# An antibody Fv against the helical face of YhbY

A histidine near the end of a helix, with a glutamate just before it and another in the loop beyond, marks the site studied here on YhbY, an RNA-binding ribosome assembly protein from Pseudomonadota. The binder was an antibody Fv, with a heavy chain (HC) and a light chain (LC). All structures and outcomes were computer predictions, not measurements.

Target sequence: MELSDSQKKHLKGLAHDLNPVVMIGQHGLKPSIMEAIDQALEHHQLIKIRISADNRDLRDEWLAKILEHVSEASVIQKIGHIVVLYQRNPKKPDMTRHSS

Starting Fv: VH: QVQLKQSGAELVRPGASVKLSCKASGYNQSQHRLNWLKKRPGQGLEWIARIAQGNGQTYYNENFKDKATLTAEKSSSNVYMQLSSLTSEDSAVYFCARVYWIEEPGALKLEMVWGTGTTVTVSS VL: DIVMTQSQKFMSTSGGDRVSITCKTSQNVFFSLAWFQQKPGQSPKLLIYSSYKRSTGVSDRFTGSGSGTEFIFTISYAQSEDLADYFCHQARSGPWTFGAGTKLELK

Folding the sequences together gives this model.
Amino acid sequence: MELSDSQKKHLKGLAHDLNPVVMIGQHGLKPSIMEAIDQALEHHQLIKIRISADNRDLRDEWLAKILEHVSEASVIQKIGHIVVLYQRNPKKPDMTRHSS
Amino acid sequence: QVQLKQSGAELVRPGASVKLSCKASGYNQSQHRLNWLKKRPGQGLEWIARIAQGNGQTYYNENFKDKATLTAEKSSSNVYMQLSSLTSEDSAVYFCARVYWIEEPGALKLEMVWGTGTTVTVSS
Amino acid sequence: DIVMTQSQKFMSTSGGDRVSITCKTSQNVFFSLAWFQQKPGQSPKLLIYSSYKRSTGVSDRFTGSGSGTEFIFTISYAQSEDLADYFCHQARSGPWTFGAGTKLELK
Repeated sequence: MELSDSQKKHLKGLAHDLNPVVMIGQHGLKPSIMEAIDQALEHHQLIKIRISADNRDLRDEWLAKILEHVSEASVIQKIGHIVVLYQRNPKKPDMTRHSS
Repeated sequence: QVQLKQSGAELVRPGASVKLSCKASGYNQSQHRLNWLKKRPGQGLEWIARIAQGNGQTYYNENFKDKATLTAEKSSSNVYMQLSSLTSEDSAVYFCARVYWIEEPGALKLEMVWGTGTTVTVSS
Repeated sequence: DIVMTQSQKFMSTSGGDRVSITCKTSQNVFFSLAWFQQKPGQSPKLLIYSSYKRSTGVSDRFTGSGSGTEFIFTISYAQSEDLADYFCHQARSGPWTFGAGTKLELK
């Protein structure tokens, strides 16, 4: 379950050109957003989400709840309002392998 | 309130397999993730695995990936955990549990529902 | 795996006293820590989540505090119905891990 530094660096590279697939805005964090994140991780394994909370403390609170919800996911990168998450889906190709 | 109903106690022999059930109800497809946990006397709970009931997606604790297999029936609310190659170390109470979020004004609230537990006794 | 340590295996109460139980984590879990109560023959009951938030229907006698790697669960005025096992839980990082528990007993 733990990613090596090399694996994280690889995933950061893959994430660079991704567009956010889940956006959390003025309507806030809702159960439907949690479910959207589940589905996005299941489908893509590596996703970018945008968390546009009014302040950093609220953004961090929302992220913490998201991570509790998807506790098998890893944070690959966190820059400003953007968070990159990775969750392995065994039914899909392993994105952490360079030769696979 | 939503309840998780678990199958009855099991008395089994070493080397056998056992299949435990948990009936989940009262939620939409994306909130139907079900966890299985093991409790032995004098030890903390151990998380075994999680299954999304709607599509059968599973995630396993590495320590249990060769011991436990989770399946779900789409036509019913039943989720199953099969434990294989039983030993005395597998004697425990096994719980299913569901975690979900409830929207309240200005907040998300965590809710958790546990099954009643199934005792598995592996005879020597 | 994140190791959850409850150094107190047992605690005694005479009733009406303040009881505090500690939980230490091997890695930073920020505020993502929960406390459960479990009575003999029963399923666990969630009391506290997110370090300090009470679950539905939980008495305000139960409080939680802490962040990062060190957390405290407190019963303001221990009562006979509070005699149970109490354990901490983190869901910040998979796999879920749990403390071994602290049993509250009558002195």

Numbering runs sequentially along each chain. Binder residues carry the prefix HC or LC, and residues without a prefix belong to YhbY. Each design was made from the best one so far, called the template, and compared with it.

## CDR-H3 and CDR-L2 at the margins of the site

The first design carried HC M112F, at a CDR-H3 methionine that had no lasting contact with the target. Computed binding stayed about level, and the template was kept. The phenylalanine did not reach YhbY either. Small gains and losses elsewhere, including the loss of contacts between HC Trp101 and His69, apparently balanced out.

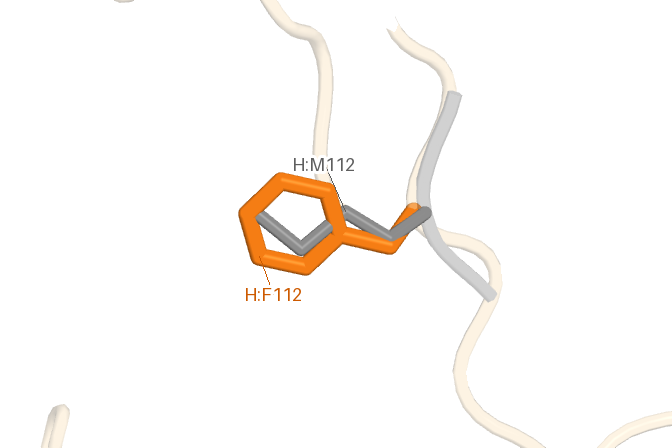
HC M112F is shown with the old side chain in gray and the new one in orange, with no target residue (blue in these close-ups) near enough to be drawn. Throughout, dashed lines are the polar contacts of just the one model drawn; the text counts only contacts that most of the models share.

LC S50K put a lysine in CDR-L2 where a serine had only grazed Glu68. The design ranked far worse and was dropped. The Fv could no longer be placed reliably on the target. A positive charge near a glutamate looks attractive, but the long side chain may have lacked room, or added too much charge to a region already holding LC Lys53 and the target's Lys65.

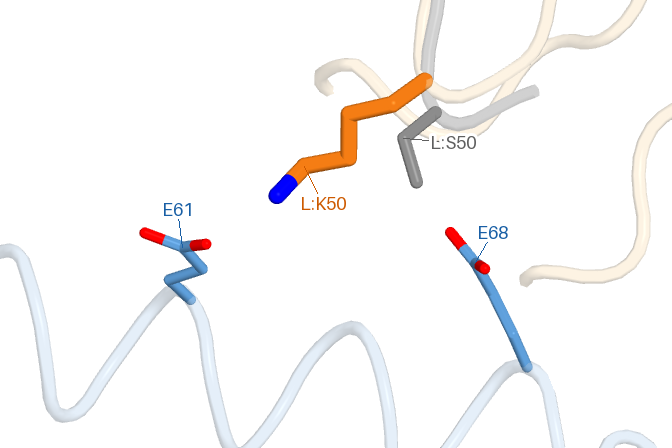
LC S50K is shown with Glu61 and Glu68 of the target.

In CDR-H3, HC K109G removed a lysine side chain that made no regular contact with YhbY. Computed binding went up, and this design became the template. The glycine touched nothing itself, but the backbone of neighboring HC Leu108 gained a hydrogen bond to Lys65, and HC Asn55 settled against Glu42. Glycine may have let the loop adopt a better shape, and shedding a positive charge could also have eased its approach to Lys30 and Lys65.

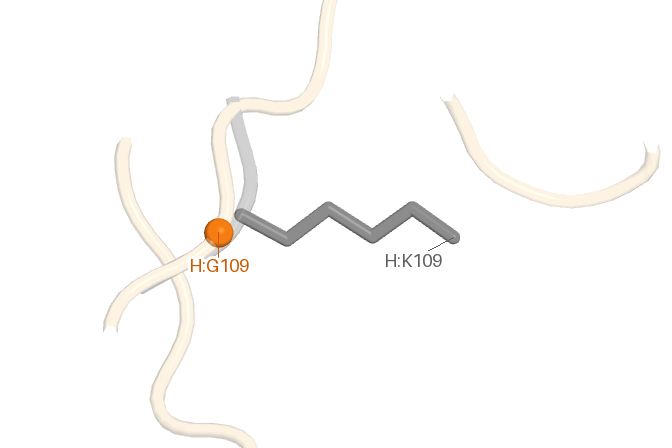
HC K109G is shown with no target residue close enough to appear.

LC Y52R replaced a CDR-L2 tyrosine that brushed Glu61. The ranking hardly moved, so the tyrosine stayed. The arginine formed no persistent contact, which suggested that this position lay too far out for a complementary charge to count.

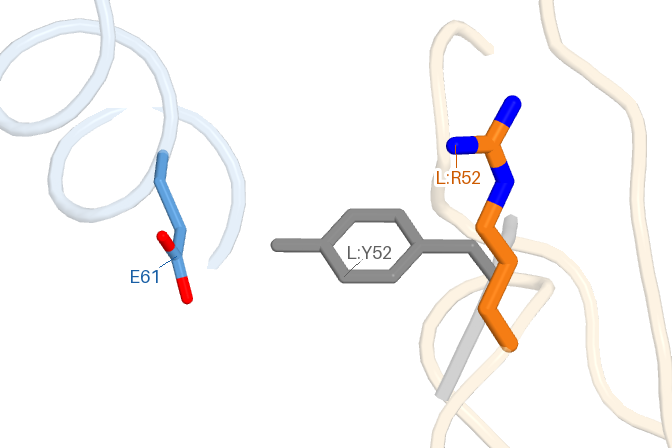
LC Y52R is shown with the target's Glu61.

## The Pro31 patch and the surrounding glutamates

HC Leu108 lay against Leu29, Lys30 and Pro31, while its backbone hydrogen-bonded to Lys65. With HC L108N, computed binding fell sharply, and the mutation was discarded. No dependable binding arrangement emerged. Asparagine is close to leucine in size, but its polar amide was probably a poor partner for a surface made of a leucine, a proline ring and the hydrocarbon stem of a lysine.

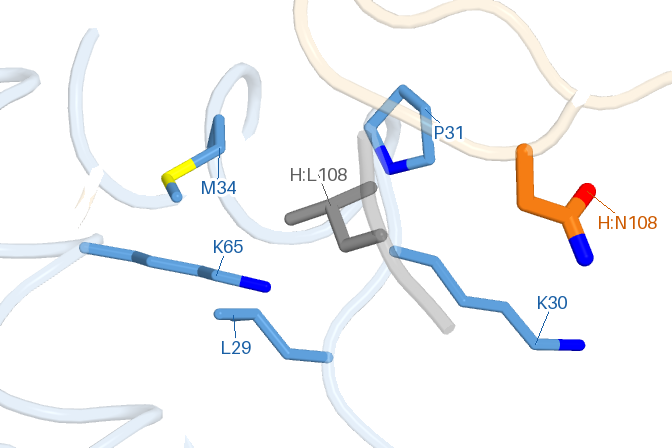
HC L108N, laid onto the template's pose, is shown with Leu29, Lys30, Pro31, Met34 and Lys65.

The next design combined HC L108D at the same patch with HC Q31R, at a CDR-H1 glutamine resting on Glu35. It ranked far below the template, and neither mutation was kept. The position of the Fv was again uncertain. Both new charges had opposite charges nearby, but burying aspartate against nonpolar groups would be costly, in line with the asparagine result. The arginine's own effect could not be separated.

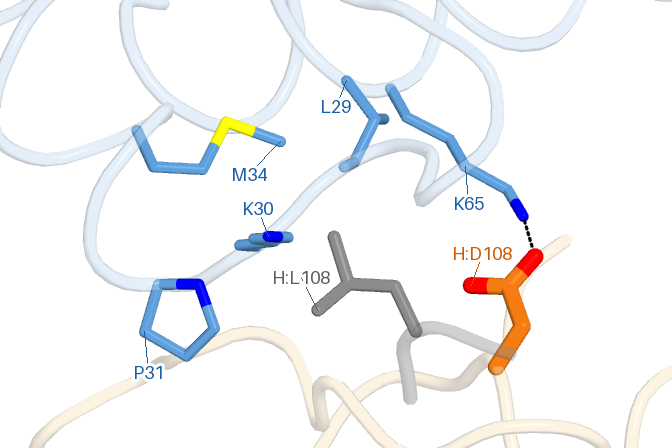
HC L108D is shown with the target's Leu29, Lys30, Pro31, Met34 and Lys65.

LC S32D and LC K53T were introduced together. The CDR-L1 serine had sat against Glu68, and the CDR-L2 lysine had formed a salt bridge with Glu61 while lying close to the like charge of Lys65. Computed binding went down steeply, leaving the template in place. The prediction gave no trustworthy complex. The pair put a carboxylate beside Glu68 and removed the partner of Glu61, and either change, or both, could have been responsible.

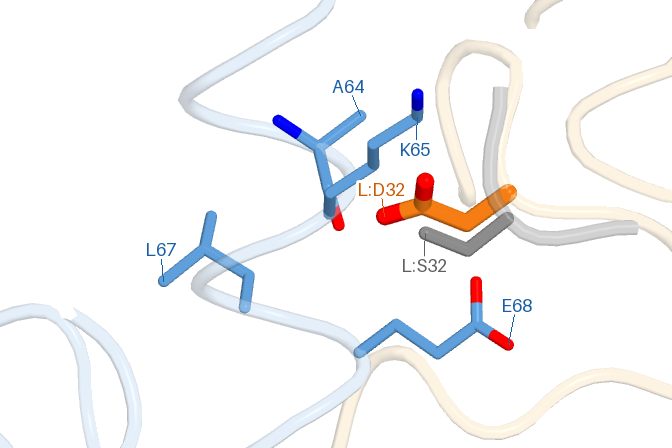
LC S32D, superimposed on the template's pose, is shown with Ala64, Lys65, Leu67 and Glu68.

In CDR-H2, HC R50Y replaced an arginine that hydrogen-bonded to Ser71 and formed a salt bridge with Glu72. This design ranked much worse and was set aside. It had no well-defined docking position. Tyrosine can donate a hydrogen bond, but it cannot balance a carboxylate's charge, and its rigid ring was unlikely to reproduce the arginine's reach to both residues.

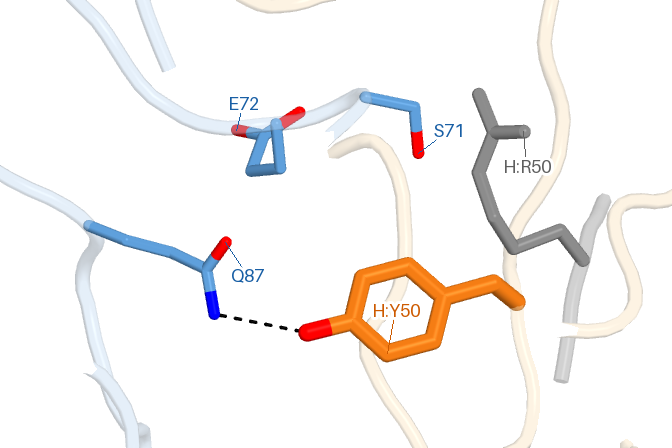
HC R50Y is shown with Ser71, Glu72 and Gln87 of the target.

HC L108F offered a larger hydrophobic group to Leu29, Lys30 and Pro31, where the leucine had rested. Computed binding dropped a long way, and leucine was retained. Yet the phenylalanine kept all of those contacts and the backbone bond to Lys65, and it also reached Met34. The contacts alone did not explain the result. Possibly the patch required a particular shape as well as nonpolar character, and a broad, flat ring fitted it poorly.

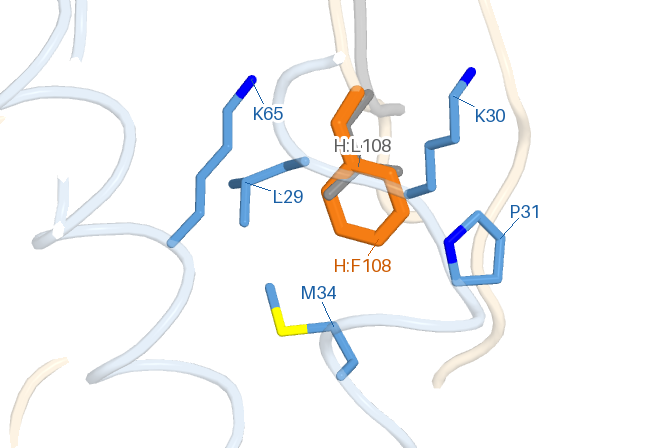
HC L108F is shown against Leu29, Lys30, Pro31, Met34 and Lys65.

HC I102E changed a CDR-H3 isoleucine that made only glancing contact with Pro31. The design ranked far worse and went no further. No convincing complex was predicted. So light a contact hardly accounted for the loss, but the isoleucine may have supported the loop's shape, or a second carboxylate next to HC Glu103 may have been unwelcome on this largely acidic face.

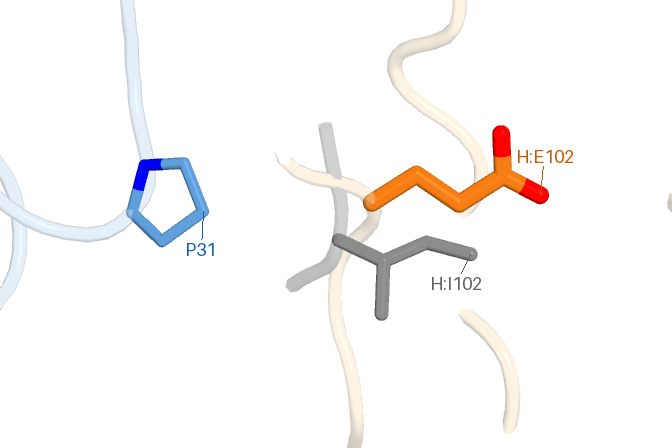
HC I102E, placed on the template's pose, is shown with the target's Pro31.

## Around Glu68 and Glu72

HC G54S in CDR-H2 and HC V99R in CDR-H3 altered two residues that had no consistent contact with YhbY. Together they raised computed binding, and both passed into the new template. The serine remained out of contact, whereas the arginine lay along Glu68 and formed a salt bridge with it. A few contacts elsewhere were lost, including the hydrogen bond from HC Trp101 to His69. The new charge pair was the likelier source of the gain, although neither mutation was tested alone.

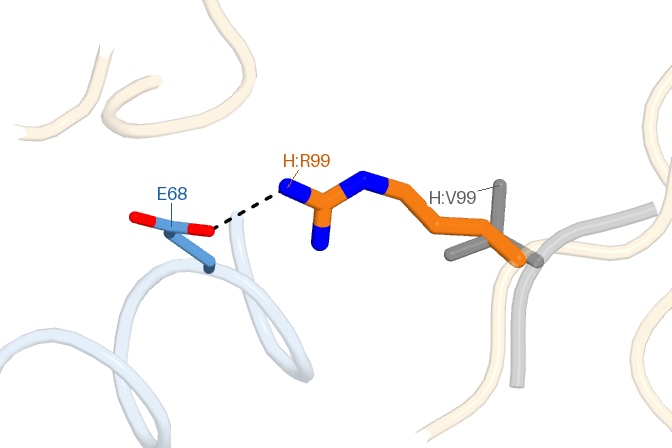
HC V99R is shown with the target's Glu68.

HC A52L enlarged a CDR-H2 alanine that had stayed clear of the target. The design ranked better and took over as the template. The leucine only skimmed Glu72 and Gln87, but HC Arg33 now pressed against Glu72, and HC Gln29 and HC Ser30 both met Glu35. A backbone hydrogen bond between LC Gly94 and Ser71 disappeared, as did some packing of HC Glu103 against Lys30. The added bulk may have worked indirectly, by filling space and settling the neighboring loops.

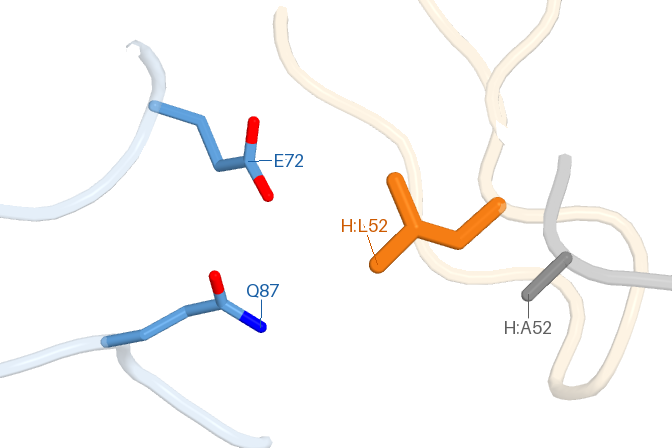
HC A52L is shown with Glu72 and Gln87 of the target.

HC R99K kept the positive charge of the arginine that lay along Glu68 and paired with it. Computed binding went down, so the arginine remained. Lysine still made the salt bridge but lost the packing, and other contacts shifted in both directions. Charge alone therefore seemed insufficient: arginine's flat guanidinium group probably covered the glutamate better than lysine's compact amino group.

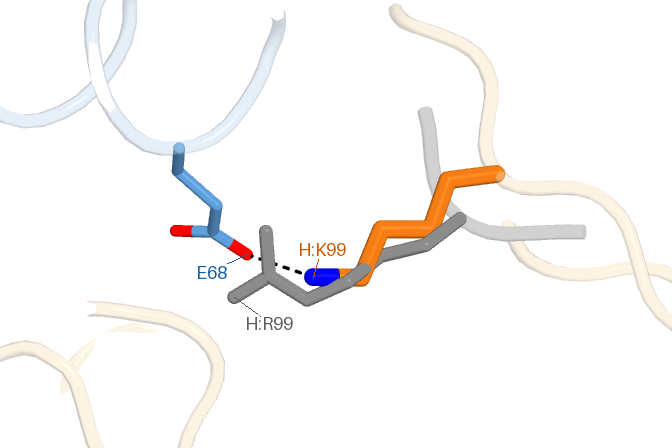
HC R99K is shown beside the target's Glu68.

HC Y59G removed a CDR-H2 ring that rested on Glu72 and Gln87 and hydrogen-bonded to the backbone of Arg88. The design ranked about level with the template and was not adopted. Glycine kept only a faint contact with Glu72. Among other rearrangements, framework residue HC Trp47 came against Glu72 and HC His32 gained a hydrogen bond to Asp38. Such compensation may explain why a well-connected tyrosine proved dispensable.

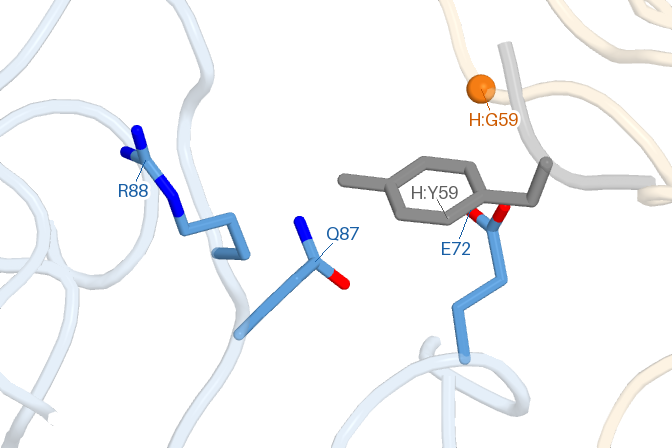
HC Y59G is shown with the target's Glu72, Gln87 and Arg88.

## The helix from Pro31 to Asp38 and its neighbors

HC L108I was paired with LC G94A. The leucine had covered Leu29, Lys30 and Pro31 and bonded to Lys65 through its backbone, while the CDR-L3 glycine had just reached Ser71. The pair ranked worse and was not carried forward. Alanine touched Ser71 as lightly as glycine had. Isoleucine kept the patch and added packing with Met34 and Lys65, but lost the backbone hydrogen bond. Branching next to the backbone may have disturbed the loop, consistent with a need for leucine's shape, though the alanine could also have contributed.

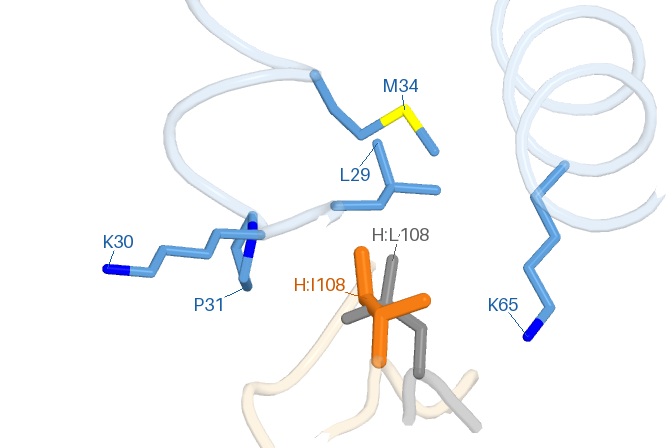
HC L108I is shown with Leu29, Lys30, Pro31, Met34 and Lys65.

In CDR-H1, HC S30D placed a carboxylate where serine had leaned on Glu35. Computed binding was essentially unchanged, and the template stood. The aspartate made no stable contact, and HC Gln29 also left Glu35. The like charges presumably moved apart at little cost, suggesting that this edge contributed little.

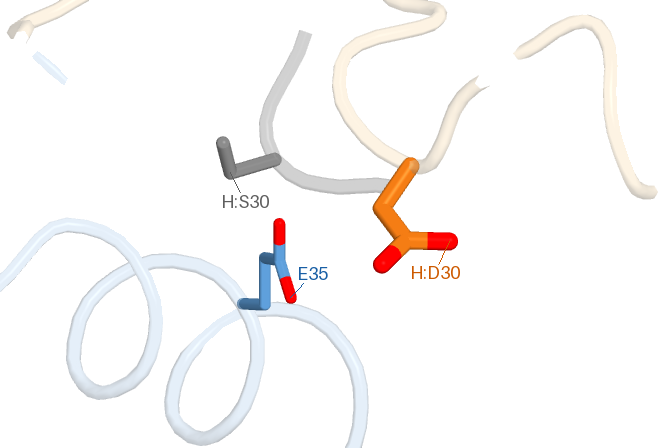
HC S30D is shown with the target's Glu35, with the template laid onto the new pose.

HC R33Y replaced a CDR-H1 arginine that formed salt bridges with Asp38 and Glu72, hydrogen-bonded to the side chain and backbone of His69, and lay against His69, Val70 and Glu72. Computed binding went down heavily, and the mutation was rejected. The Fv shifted on the target, leaving the tyrosine with only a marginal contact to Gln87. HC Arg50 lost its hydrogen bond to Ser71, and the contacts of HC Gln29 and HC Ser30 with Glu35 vanished. A neutral ring probably could not replace a side chain that tied two carboxylates and a histidine together.

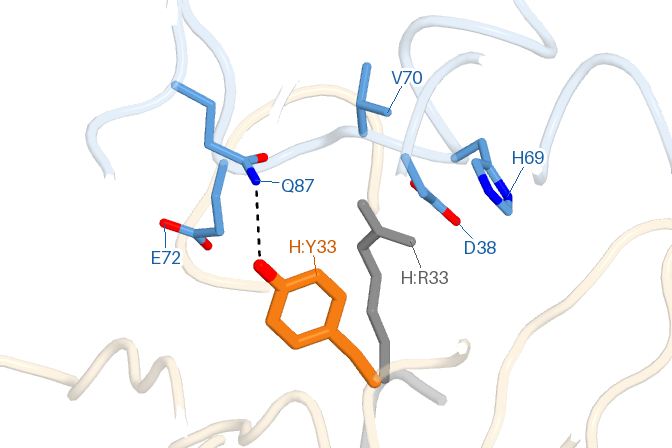
HC R33Y is shown with Asp38, His69, Val70, Glu72 and Gln87.

## The whole interface

The best design carried HC A52L, HC G54S, HC V99R and HC K109G, with the light chain unchanged. It ranked far better than the starting Fv, and its interface was predicted with confidence.

Final Fv: VH: QVQLKQSGAELVRPGASVKLSCKASGYNQSQHRLNWLKKRPGQGLEWIARILQSNGQTYYNENFKDKATLTAEKSSSNVYMQLSSLTSEDSAVYFCARRYWIEEPGALGLEMVWGTGTTVTVSS VL: DIVMTQSQKFMSTSGGDRVSITCKTSQNVFFSLAWFQQKPGQSPKLLIYSSYKRSTGVSDRFTGSGSGTEFIFTISYAQSEDLADYFCHQARSGPWTFGAGTKLELK

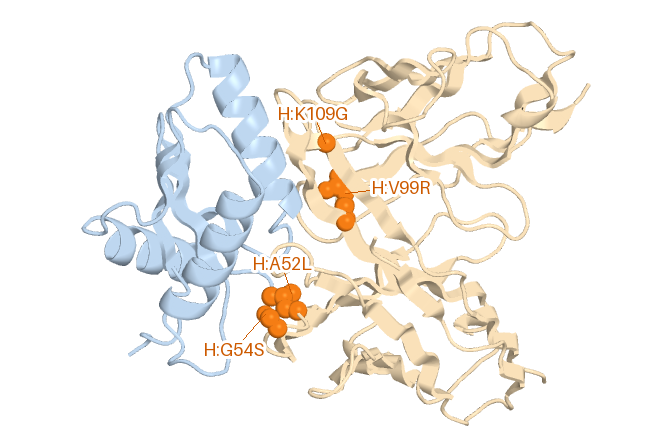
The final complex is shown with YhbY in pale blue, the Fv in pale orange and the side chains that differ from the start as orange spheres.

The predictions favored arginines facing the target's carboxylates: HC Arg33 at Asp38, His69 and Glu72, HC Arg50 at Ser71 and Glu72, and HC Arg99 at Glu68. They also favored leucine at HC 108 against Leu29, Lys30 and Pro31, a flexible glycine beside it, and leucine over alanine at HC 52. HC Trp101 on Met34, Lys65 and Glu68, HC Glu103 paired with Lys30, and LC Trp96 bonded to Ser71 added to the modelled interface but were never varied. LC Ser32 at Glu68 and LC Lys53 at Glu61 were changed only together and appeared worth preserving.

The predictions disfavored tyrosine at HC 33 or HC 50, lysine at HC 99, polar or aromatic replacements at HC 108, glutamate at HC 102 and lysine at LC 50. HC 30, HC 59, HC 112 and LC 52 each tolerated the one substitution tried. Overall, computed binding was best served by positive charges placed to meet specific acidic partners, together with a closely fitting aliphatic side chain at the Pro31 patch.